Side-chain replacements in a minibinder against an L23/L25 ribosomal protein domain

The target was a ribosomal protein L23/L25 N-terminal domain-containing protein from Boreoeutheria, possibly represented here by a single domain. Its binding site combined helical, strand and loop surfaces with the end of the chain, and was addressed by a 69-residue minibinder.

Target sequence: VQKKEDATSPNSDGPPKTLRLRRQPKISSKERPRRNQLGHSAIIKFPLTTESAMKKIEDNNTLVFIVDVKANKHQIKQALKKLYDIDVAKVNTSIRPDGEKEAYVRLAPDYDALDVANKIGII

Starting binder: PIPPGFYIDREVEFELDGYKVIGYLLRNPDFPEPLIQIRIFDKDGNYLRKAPRKLTFKAMYKAMDLLQQ

Folding the sequences together gives this model.
């Protein structure tokens, strides 16, 4: 079928030189919206409101969550962005003696951890 | 607001710097640690949606002490 032929039209086909043009279509907004923003909270299990966690909010613009032990920092960052629409500056993680993973989520400077905590129901 | 799946297990009421504070200990059977939330009211009984920062932390720490003892 002719399409194959196109595919095999090899002239350089490897690199249809115009394929870069399609970068535009990435806006090809077929980008369907973000239903995922709500469905991916499984990585974030629950926030902590221990005294030390509150100190992190107060002193370090940092929220503390218990997260899936298998989640990496990127996944945690993405999950928080999708779930709470916040920009994270840095994530550090630690494994508790009981085997749960804690995530220390430092927010970008334009977010206040206390305000975010109020908004999402931590405090 | 109370996060989905949580319920109020305990509450305490106290005054702090002329404000009334109600603290709630929230539990969810799906995980072992409670959440603690507070509501702060002025002397006229009005709920303060955004209480002063320092008062909020001070109230939170006191609520923690009372609710976990």
């Amino acid at each position: 079928v002719q399409k194959k032929e196109d595919a095999t039209s090899p002239n350089s086909d490897g690199p249809p030189k115009t394929l870069r043009l399609r970068r535009q279509p990435k806006i090809s907004s077929k980008e369907r919206p973000r239903r995922n923003q709500l469905g991916h909270s499984a990585i974030i299990k629950f926030p902590l409101t221990t005294e030390s966690a509150m100190k992190k909010i107060e002193d370090n613009n940092t929220l503390v969550f218990i997260v899936d032990v298998k989640a990496n920092k990127h996944q945690i960052k993405q999950a928080l962005k999708k779930l709470y629409d916040i920009d994270v500056a840095k994530v550090n993680t630690s494994i508790r003696p009981d085997g749960e993973k804690e995530a220390y989520v430092r927010l970008a400077p334009d977010y206040d951890a206390l305000d975010v905590a109020n908004k999402i129901g931590i405090i | 607001p109370i996060p989905p799946g949580f319920y109020i297990d305990r509450e305490v009421e106290f005054e702090l710097d002329g404000y009334k504070v109600i603290g709630y200990l929230l539990r969810n059977p799906d995980f072992p640690e409670p959440l603690i939330q507070i509501r702060i009211f002025d002397k006229d009984g009005n709920y303060l949606r955004k209480a002063p920062r320092k008062l909020t932390f001070k109230a939170m720490y006191k609520a923690m002490d009372l609710l976990q003892q």

At the outset, the binder's third strand ran beside target Pro47 and Thr49, while its helix faced target Met54, Glu58 and Leu114. Each variant was built from, and compared with, the best design so far, termed the incumbent. All structures were modeled rather than measured, so every effect on binding is a prediction.

1. The first variant changed binder phenylalanine 31 to tyrosine and isoleucine 36 to threonine. Phe31, in a loop, had rested against target Phe46, and the backbone of Ile36, in the third strand, had hydrogen-bonded to target Thr49. Predicted binding was essentially unchanged, and the starting design remained the incumbent. Both contacts survived, as might be expected of a retained aromatic ring and a main-chain bond.

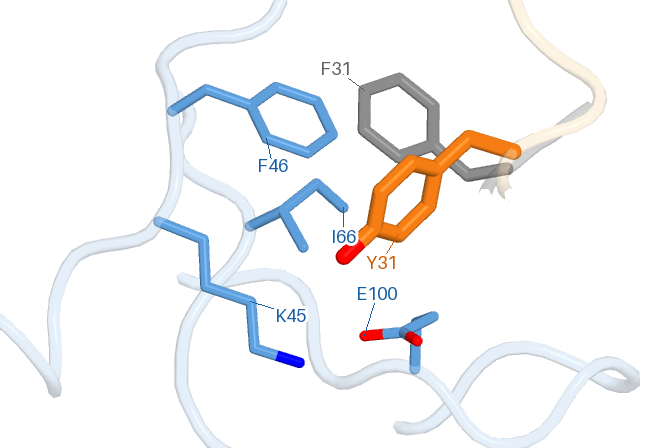
Phenylalanine 31 to tyrosine near target Phe46 and Glu100, with the old binder laid onto the new pose, the old side chain gray, the new one orange and target residues blue. Each close-up shows one of several predicted models, with close polar atoms joined by dashes; the text counts only contacts that most of the models share.

2. Binder proline 1 to tyrosine was paired with leucine 35 to lysine. The terminal proline had grazed target Gly121, and Leu35, in the third strand, had lain against target Pro47 and Thr49. The pair weakened predicted binding and was dropped. Tyr1 found no lasting partner, while Lys35 hydrogen-bonded to the backbone of target Gly121 and Ile122, perhaps a poor exchange for nonpolar packing.

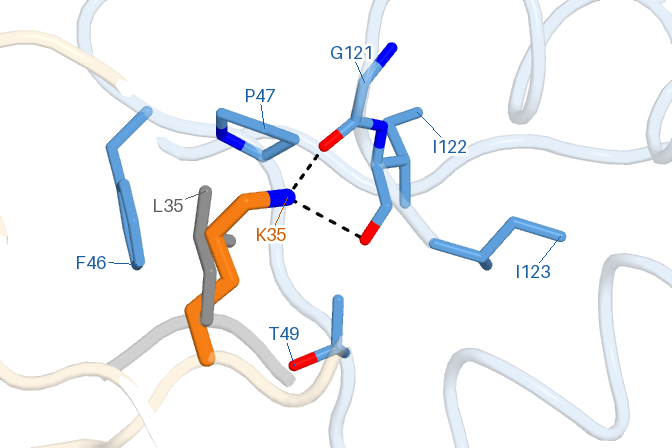
Leucine 35 to lysine, with target Pro47, Thr49, Gly121 and Ile122.

3. Binder lysine 50 to isoleucine accompanied tyrosine 61 to proline. Lys50, in a loop, had lacked a stable partner; helical Tyr61 had contacted target Glu51, Met54 and Lys55 and hydrogen-bonded to Glu58. Predicted binding was weaker, so the incumbent stood. Ile50 only brushed target Asp115 and Asn118, and Pro61 kept none of the tyrosine's contacts. Proline may also have disturbed the helix.

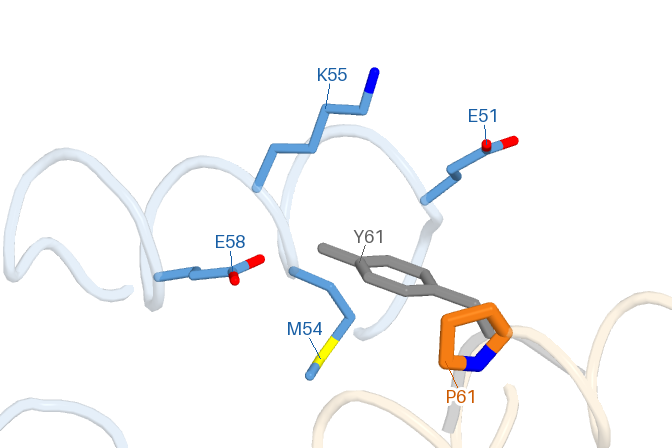
Tyrosine 61 to proline, opposite target Glu51, Met54, Lys55 and Glu58.

4. Binder isoleucine 22 to valine was combined with phenylalanine 31 to tyrosine. Ile22, in the second strand, had made no sustained target contact, whereas Phe31 had touched target Phe46. Predicted binding was stronger, and this variant became the incumbent. Tyr31 reached target Lys45 as well as Phe46, and binder Ile38 and Thr56 met target Ile123. Val22 stayed out of contact but may have acted through the fold, since Tyr31 had brought no gain alongside Thr36.

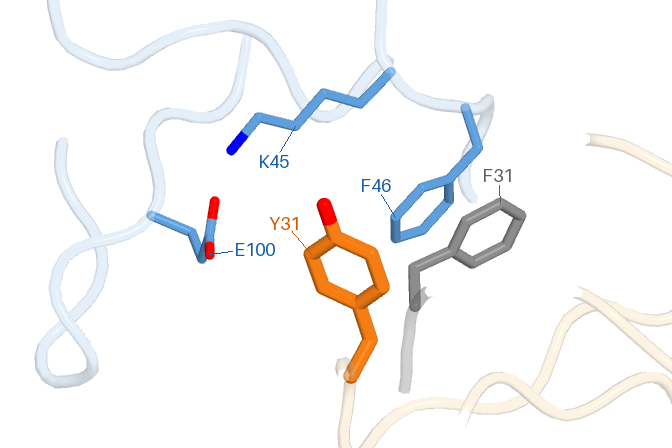
Phenylalanine 31 to tyrosine, beside target Lys45, Phe46 and Glu100.

5. In the binder helix, threonine 56 to isoleucine was joined by phenylalanine 57 to methionine. Thr56 had touched target Ile123, and Phe57 had spanned target Met54, Ile57, Glu58 and Leu114. Much stronger predicted binding made this the incumbent. Ile56 contacted target Leu114 and Ile123, while Met57 kept only Met54 and Glu58. Binder Ile38 gained a main-chain hydrogen bond with target Ile122, and binder Arg39 replaced Gln37 in bonding to the backbone of target Gly121. Closer pairing with the target's tail may explain the gain.

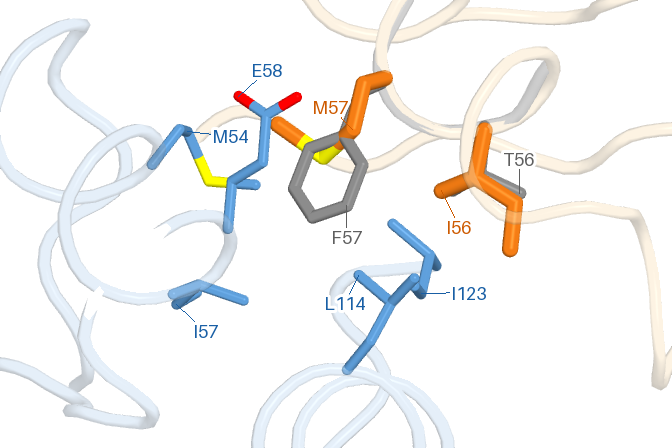
Threonine 56 to isoleucine and phenylalanine 57 to methionine, with target Met54, Glu58, Leu114 and Ile123.

6. The next replacements were binder tyrosine 31 to phenylalanine and arginine 53 to histidine. In the incumbent, Tyr31 had adjoined target Phe46 and Glu100. Helical Arg53 had formed a salt bridge with target Asp112, bonded to the Glu58 backbone and leaned on Leu114. Predicted binding weakened, and neither was kept. Phe31 touched target Phe46, Leu48, Ile66 and Arg96. His53 retained target Leu114 and hydrogen-bonded to Asp112 and Asp115, but a shorter, mostly neutral side chain probably suited this acidic patch less well.

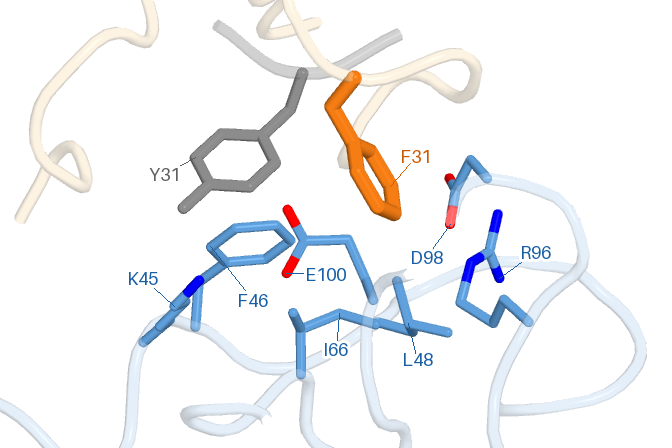
Tyrosine 31 to phenylalanine, among target Phe46, Leu48, Ile66, Arg96 and Glu100.

7. Binder isoleucine 38 to tryptophan came with isoleucine 56 to lysine. Both isoleucines had touched target Ile123; Ile38 had also paired with the backbone of target Ile122, and Ile56 had met target Leu114. Predicted binding was far weaker, and the variant was discarded. No reliable pose emerged, so its contacts could not be read. A bulky ring or a charge might each have disrupted this nonpolar cluster.

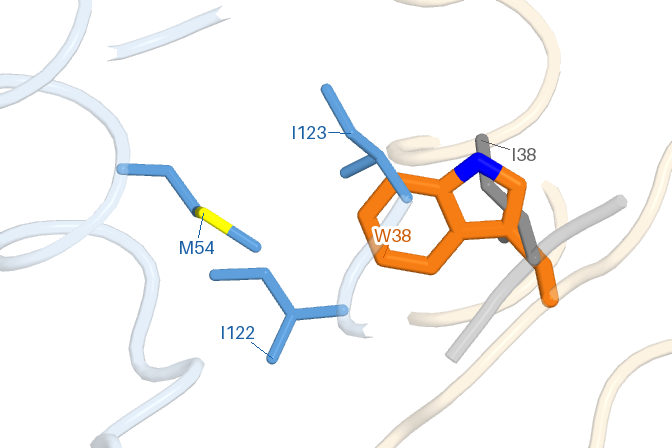
Isoleucine 38 to tryptophan, near target Met54, Ile122 and Ile123.

8. Binder arginine 39 to tryptophan was tested with arginine 53 to histidine. Arg39, in the third strand, had bonded to the backbone of target Gly121, and Arg53 had engaged target Glu58, Asp112 and Leu114. The result was much weaker predicted binding, leaving the incumbent in place. His53 behaved as in variant 6, but Trp39 held no contact, and the main-chain bond from binder Ile38 to target Ile122 disappeared. Loosening of the target's tail plausibly deepened the loss.

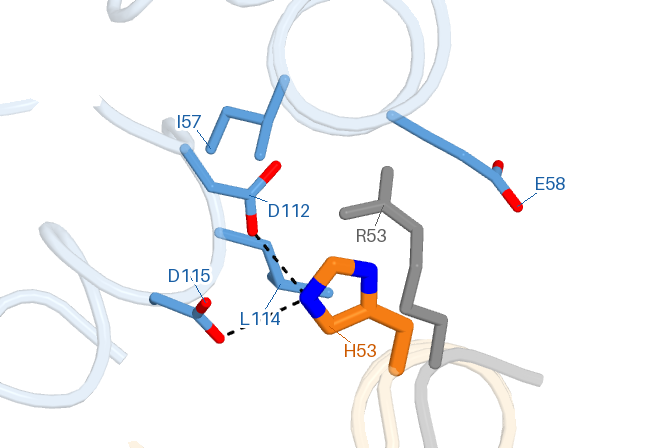
Arginine 53 to histidine, with target Glu58, Asp112, Leu114 and Asp115.

9. This variant carried binder tyrosine 31 to tryptophan and isoleucine 38 to valine. Tyr31 had contacted target Phe46 and Glu100, and Ile38 had held target Ile122 and Ile123. Predicted binding became far weaker, and both were rejected. Trp31 added target Ile66 and Arg96, while Val38 still touched Ile123 but lost the main-chain bond to Ile122. Extra ring contact apparently did not offset a looser hold on the tail.

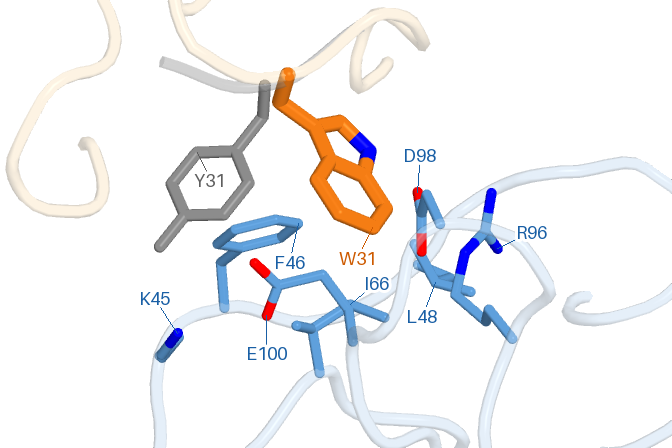
Tyrosine 31 to tryptophan, among target Phe46, Ile66, Arg96 and Glu100.

10. Binder leucine 35 to valine was paired with methionine 60 to glycine. Leu35 had lain against target Pro47 and Thr49, and helical Met60 against target Met54. With predicted binding much weaker, the incumbent was retained. Val35 touched target Phe46 and Pro47, Gly60 had no stable contact, and binder Arg39 lost its bond to target Gly121. Glycine probably left a cavity and may have softened the helix.

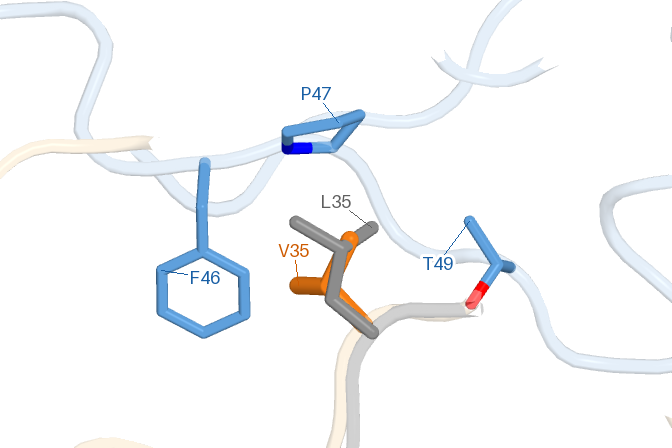
Leucine 35 to valine, beside target Phe46, Pro47 and Thr49.

11. Binder isoleucine 56 to serine accompanied methionine 57 to phenylalanine. Ile56 had touched target Leu114 and Ile123, and Met57 target Met54 and Glu58. Predicted binding strengthened, giving a new incumbent. Phe57 recovered target Ile57 and Leu114, Ser56 kept Leu114, and binder Met60 reached target Ile123. This design differed from variant 4 only in having serine rather than threonine at position 56, which suggested that the phenylalanine worked better with a smaller neighbor.

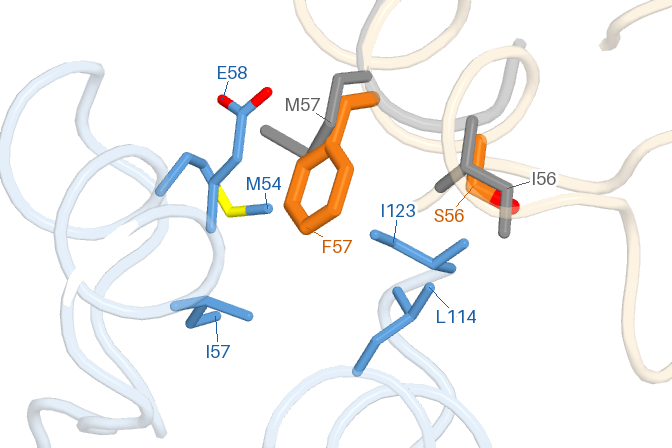
Isoleucine 56 to serine and methionine 57 to phenylalanine, with target Met54, Ile57, Glu58, Leu114 and Ile123.

12. Binder glutamate 33 to arginine and lysine 50 to aspartate reversed two charges. In the incumbent, Glu33 of the third strand had touched target Leu48 and formed a salt bridge with Arg96, while Lys50 had bridged to target Asp115. Predicted binding was weaker, and the variant was set aside. Arg33 paired with target Glu102 but sat close to the like-charged Arg96, and Asp50 had no steady partner. The original charges seemed the better match.

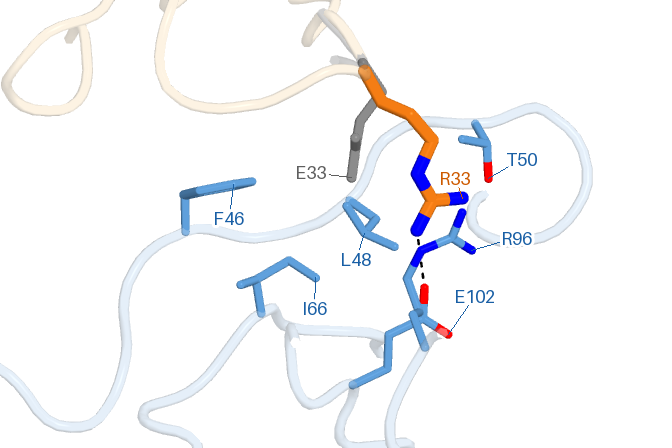
Glutamate 33 to arginine, near target Leu48, Arg96 and Glu102.

13. Binder isoleucine 36 to threonine was combined with phenylalanine 57 to aspartate. The Ile36 backbone had bonded to target Thr49, and Phe57 had covered target Met54, Ile57, Glu58 and Leu114. Far weaker predicted binding ruled out the pair. The complex could not be modeled with confidence. Because Thr36 had been tolerated in variant 1, the likelier cause was Asp57, which would place a negative charge on a largely nonpolar surface beside target Glu58.

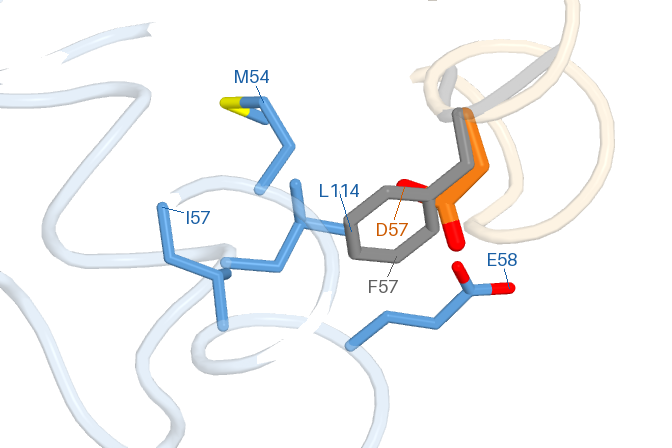
Phenylalanine 57 to aspartate, with the variant laid onto the earlier design's pose beside target Met54, Ile57, Glu58 and Leu114.

14. Binder tyrosine 31 to methionine came with leucine 35 to tyrosine. Tyr31 had met target Phe46 and Glu100, and Leu35 target Thr49. Predicted binding was much weaker, and the incumbent stayed. Met31 kept only target Phe46, whereas Tyr35 spread across target Pro47, Thr49 and Ile122. Binder Gln37 and Met60 lost target Ile122 and Ile123, respectively, so the larger ring may have crowded the tail.

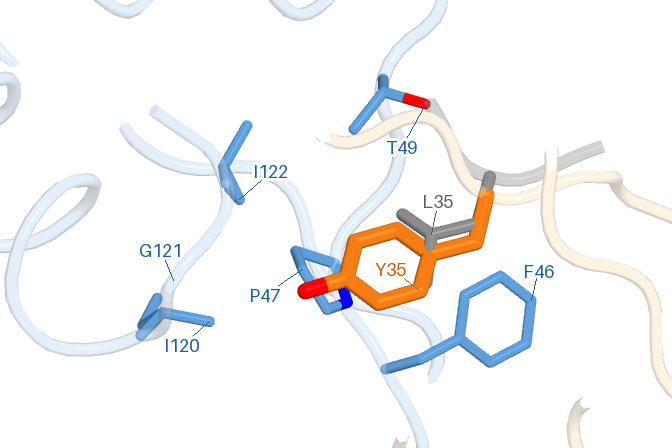
Leucine 35 to tyrosine, with target Pro47, Thr49 and Ile122.

15. Binder proline 1 to valine was tested with leucine 35 to alanine. Pro1 had skimmed target Ile120 and Gly121, and Leu35 had rested against target Thr49. These replacements weakened predicted binding and were not retained. Val1 remained as marginal as the proline, while Ala35 scarcely reached target Thr49, suggesting that a methyl group was too small for this space.

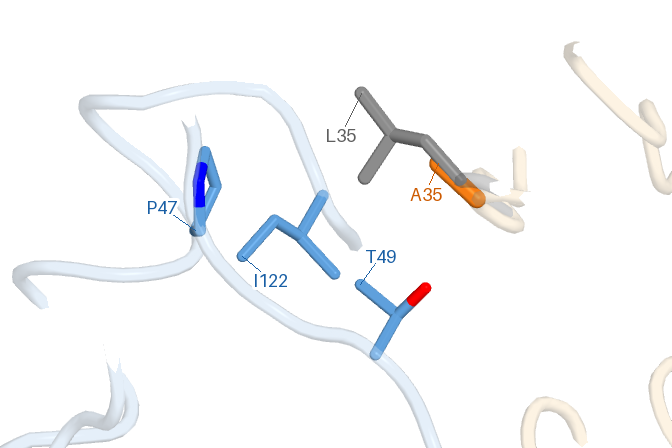
Leucine 35 to alanine, near target Pro47, Thr49 and Ile122.

16. Binder glutamate 33 to lysine accompanied tyrosine 61 to histidine. Glu33 had engaged target Leu48 and Arg96, and Tyr61 had touched target Met54 and hydrogen-bonded to Glu58. Predicted binding proved far weaker, so neither was adopted. Lys33 merely grazed target Thr50, and His61 made only faint contact with target Glu51 and Glu58. Losing both the salt bridge and the tyrosine's hold was the probable cause.

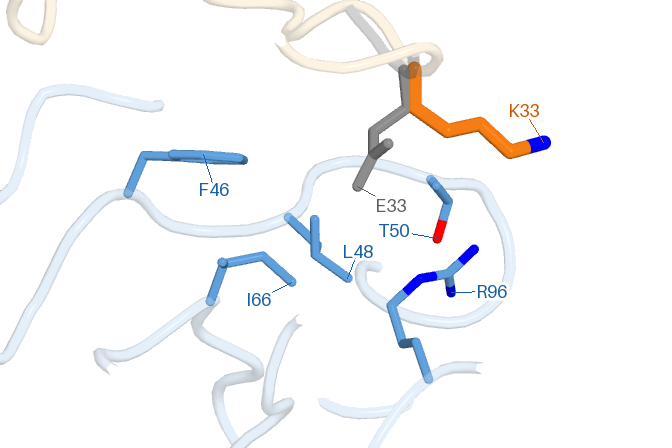
Glutamate 33 to lysine, with target Leu48, Thr50 and Arg96.

17. Binder isoleucine 36 to methionine was paired with tyrosine 61 to histidine. Ile36 had made a backbone bond to target Thr49, and Tyr61 had engaged target Met54 and Glu58. Predicted binding was much weaker, and the incumbent held. The new residues preserved these contacts, and Met36 added target Met54, although binder Phe57 lost Met54 and binder Gln37 lost target Ile122. Competition for Met54 was possible, but the contacts did not clearly explain so large a loss.

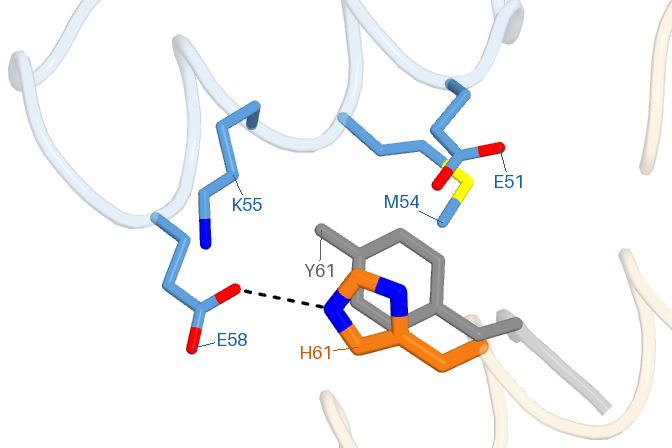
Tyrosine 61 to histidine, opposite target Glu51, Met54, Lys55 and Glu58.

The best design was variant 11, which had a confidently modeled interface and far stronger predicted binding than the starting binder. It differed from the start by isoleucine 22 to valine, phenylalanine 31 to tyrosine and threonine 56 to serine.

Final binder: PIPPGFYIDREVEFELDGYKVVGYLLRNPDYPEPLIQIRIFDKDGNYLRKAPRKLSFKAMYKAMDLLQQ

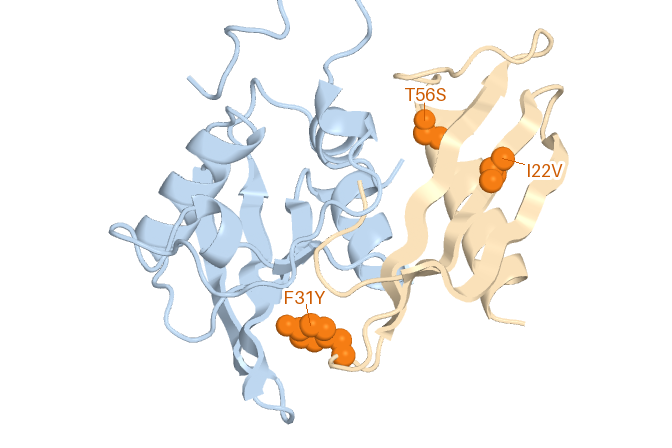
The final complex, with the target pale blue, the binder pale orange and side chains that differ from the start as orange spheres.

The predictions favored a binder helix that covered the nonpolar surface around target Met54, Ile57, Leu114 and Ile123, using phenylalanine at position 57 with a small serine at 56; methionine at 57 also served when paired with isoleucine at 56. Binder Met60, Tyr61 and Met64 extended this face, with the tyrosine hydrogen-bonding to target Glu58. In the third strand, they favored leucine at 35, a backbone bond from position 36 to target Thr49, and Ile38 and Arg39 securing the target's tail from Gly121 to Ile123. Around this core, the preferred binder residues were Tyr31 against target Phe46, Glu33 opposite target Arg96, and Lys50 and Arg53 opposite target Asp115 and Asp112.

The modeled results argued against reversing those charges, placing charge at binder position 56 or 57, using glycine at 60 or proline at 61, introducing histidine at 53 or 61, or departing from the residues favored at 35, 38 and 39. Because replacements were made in pairs, most of these preferences remained inferences about the individual positions.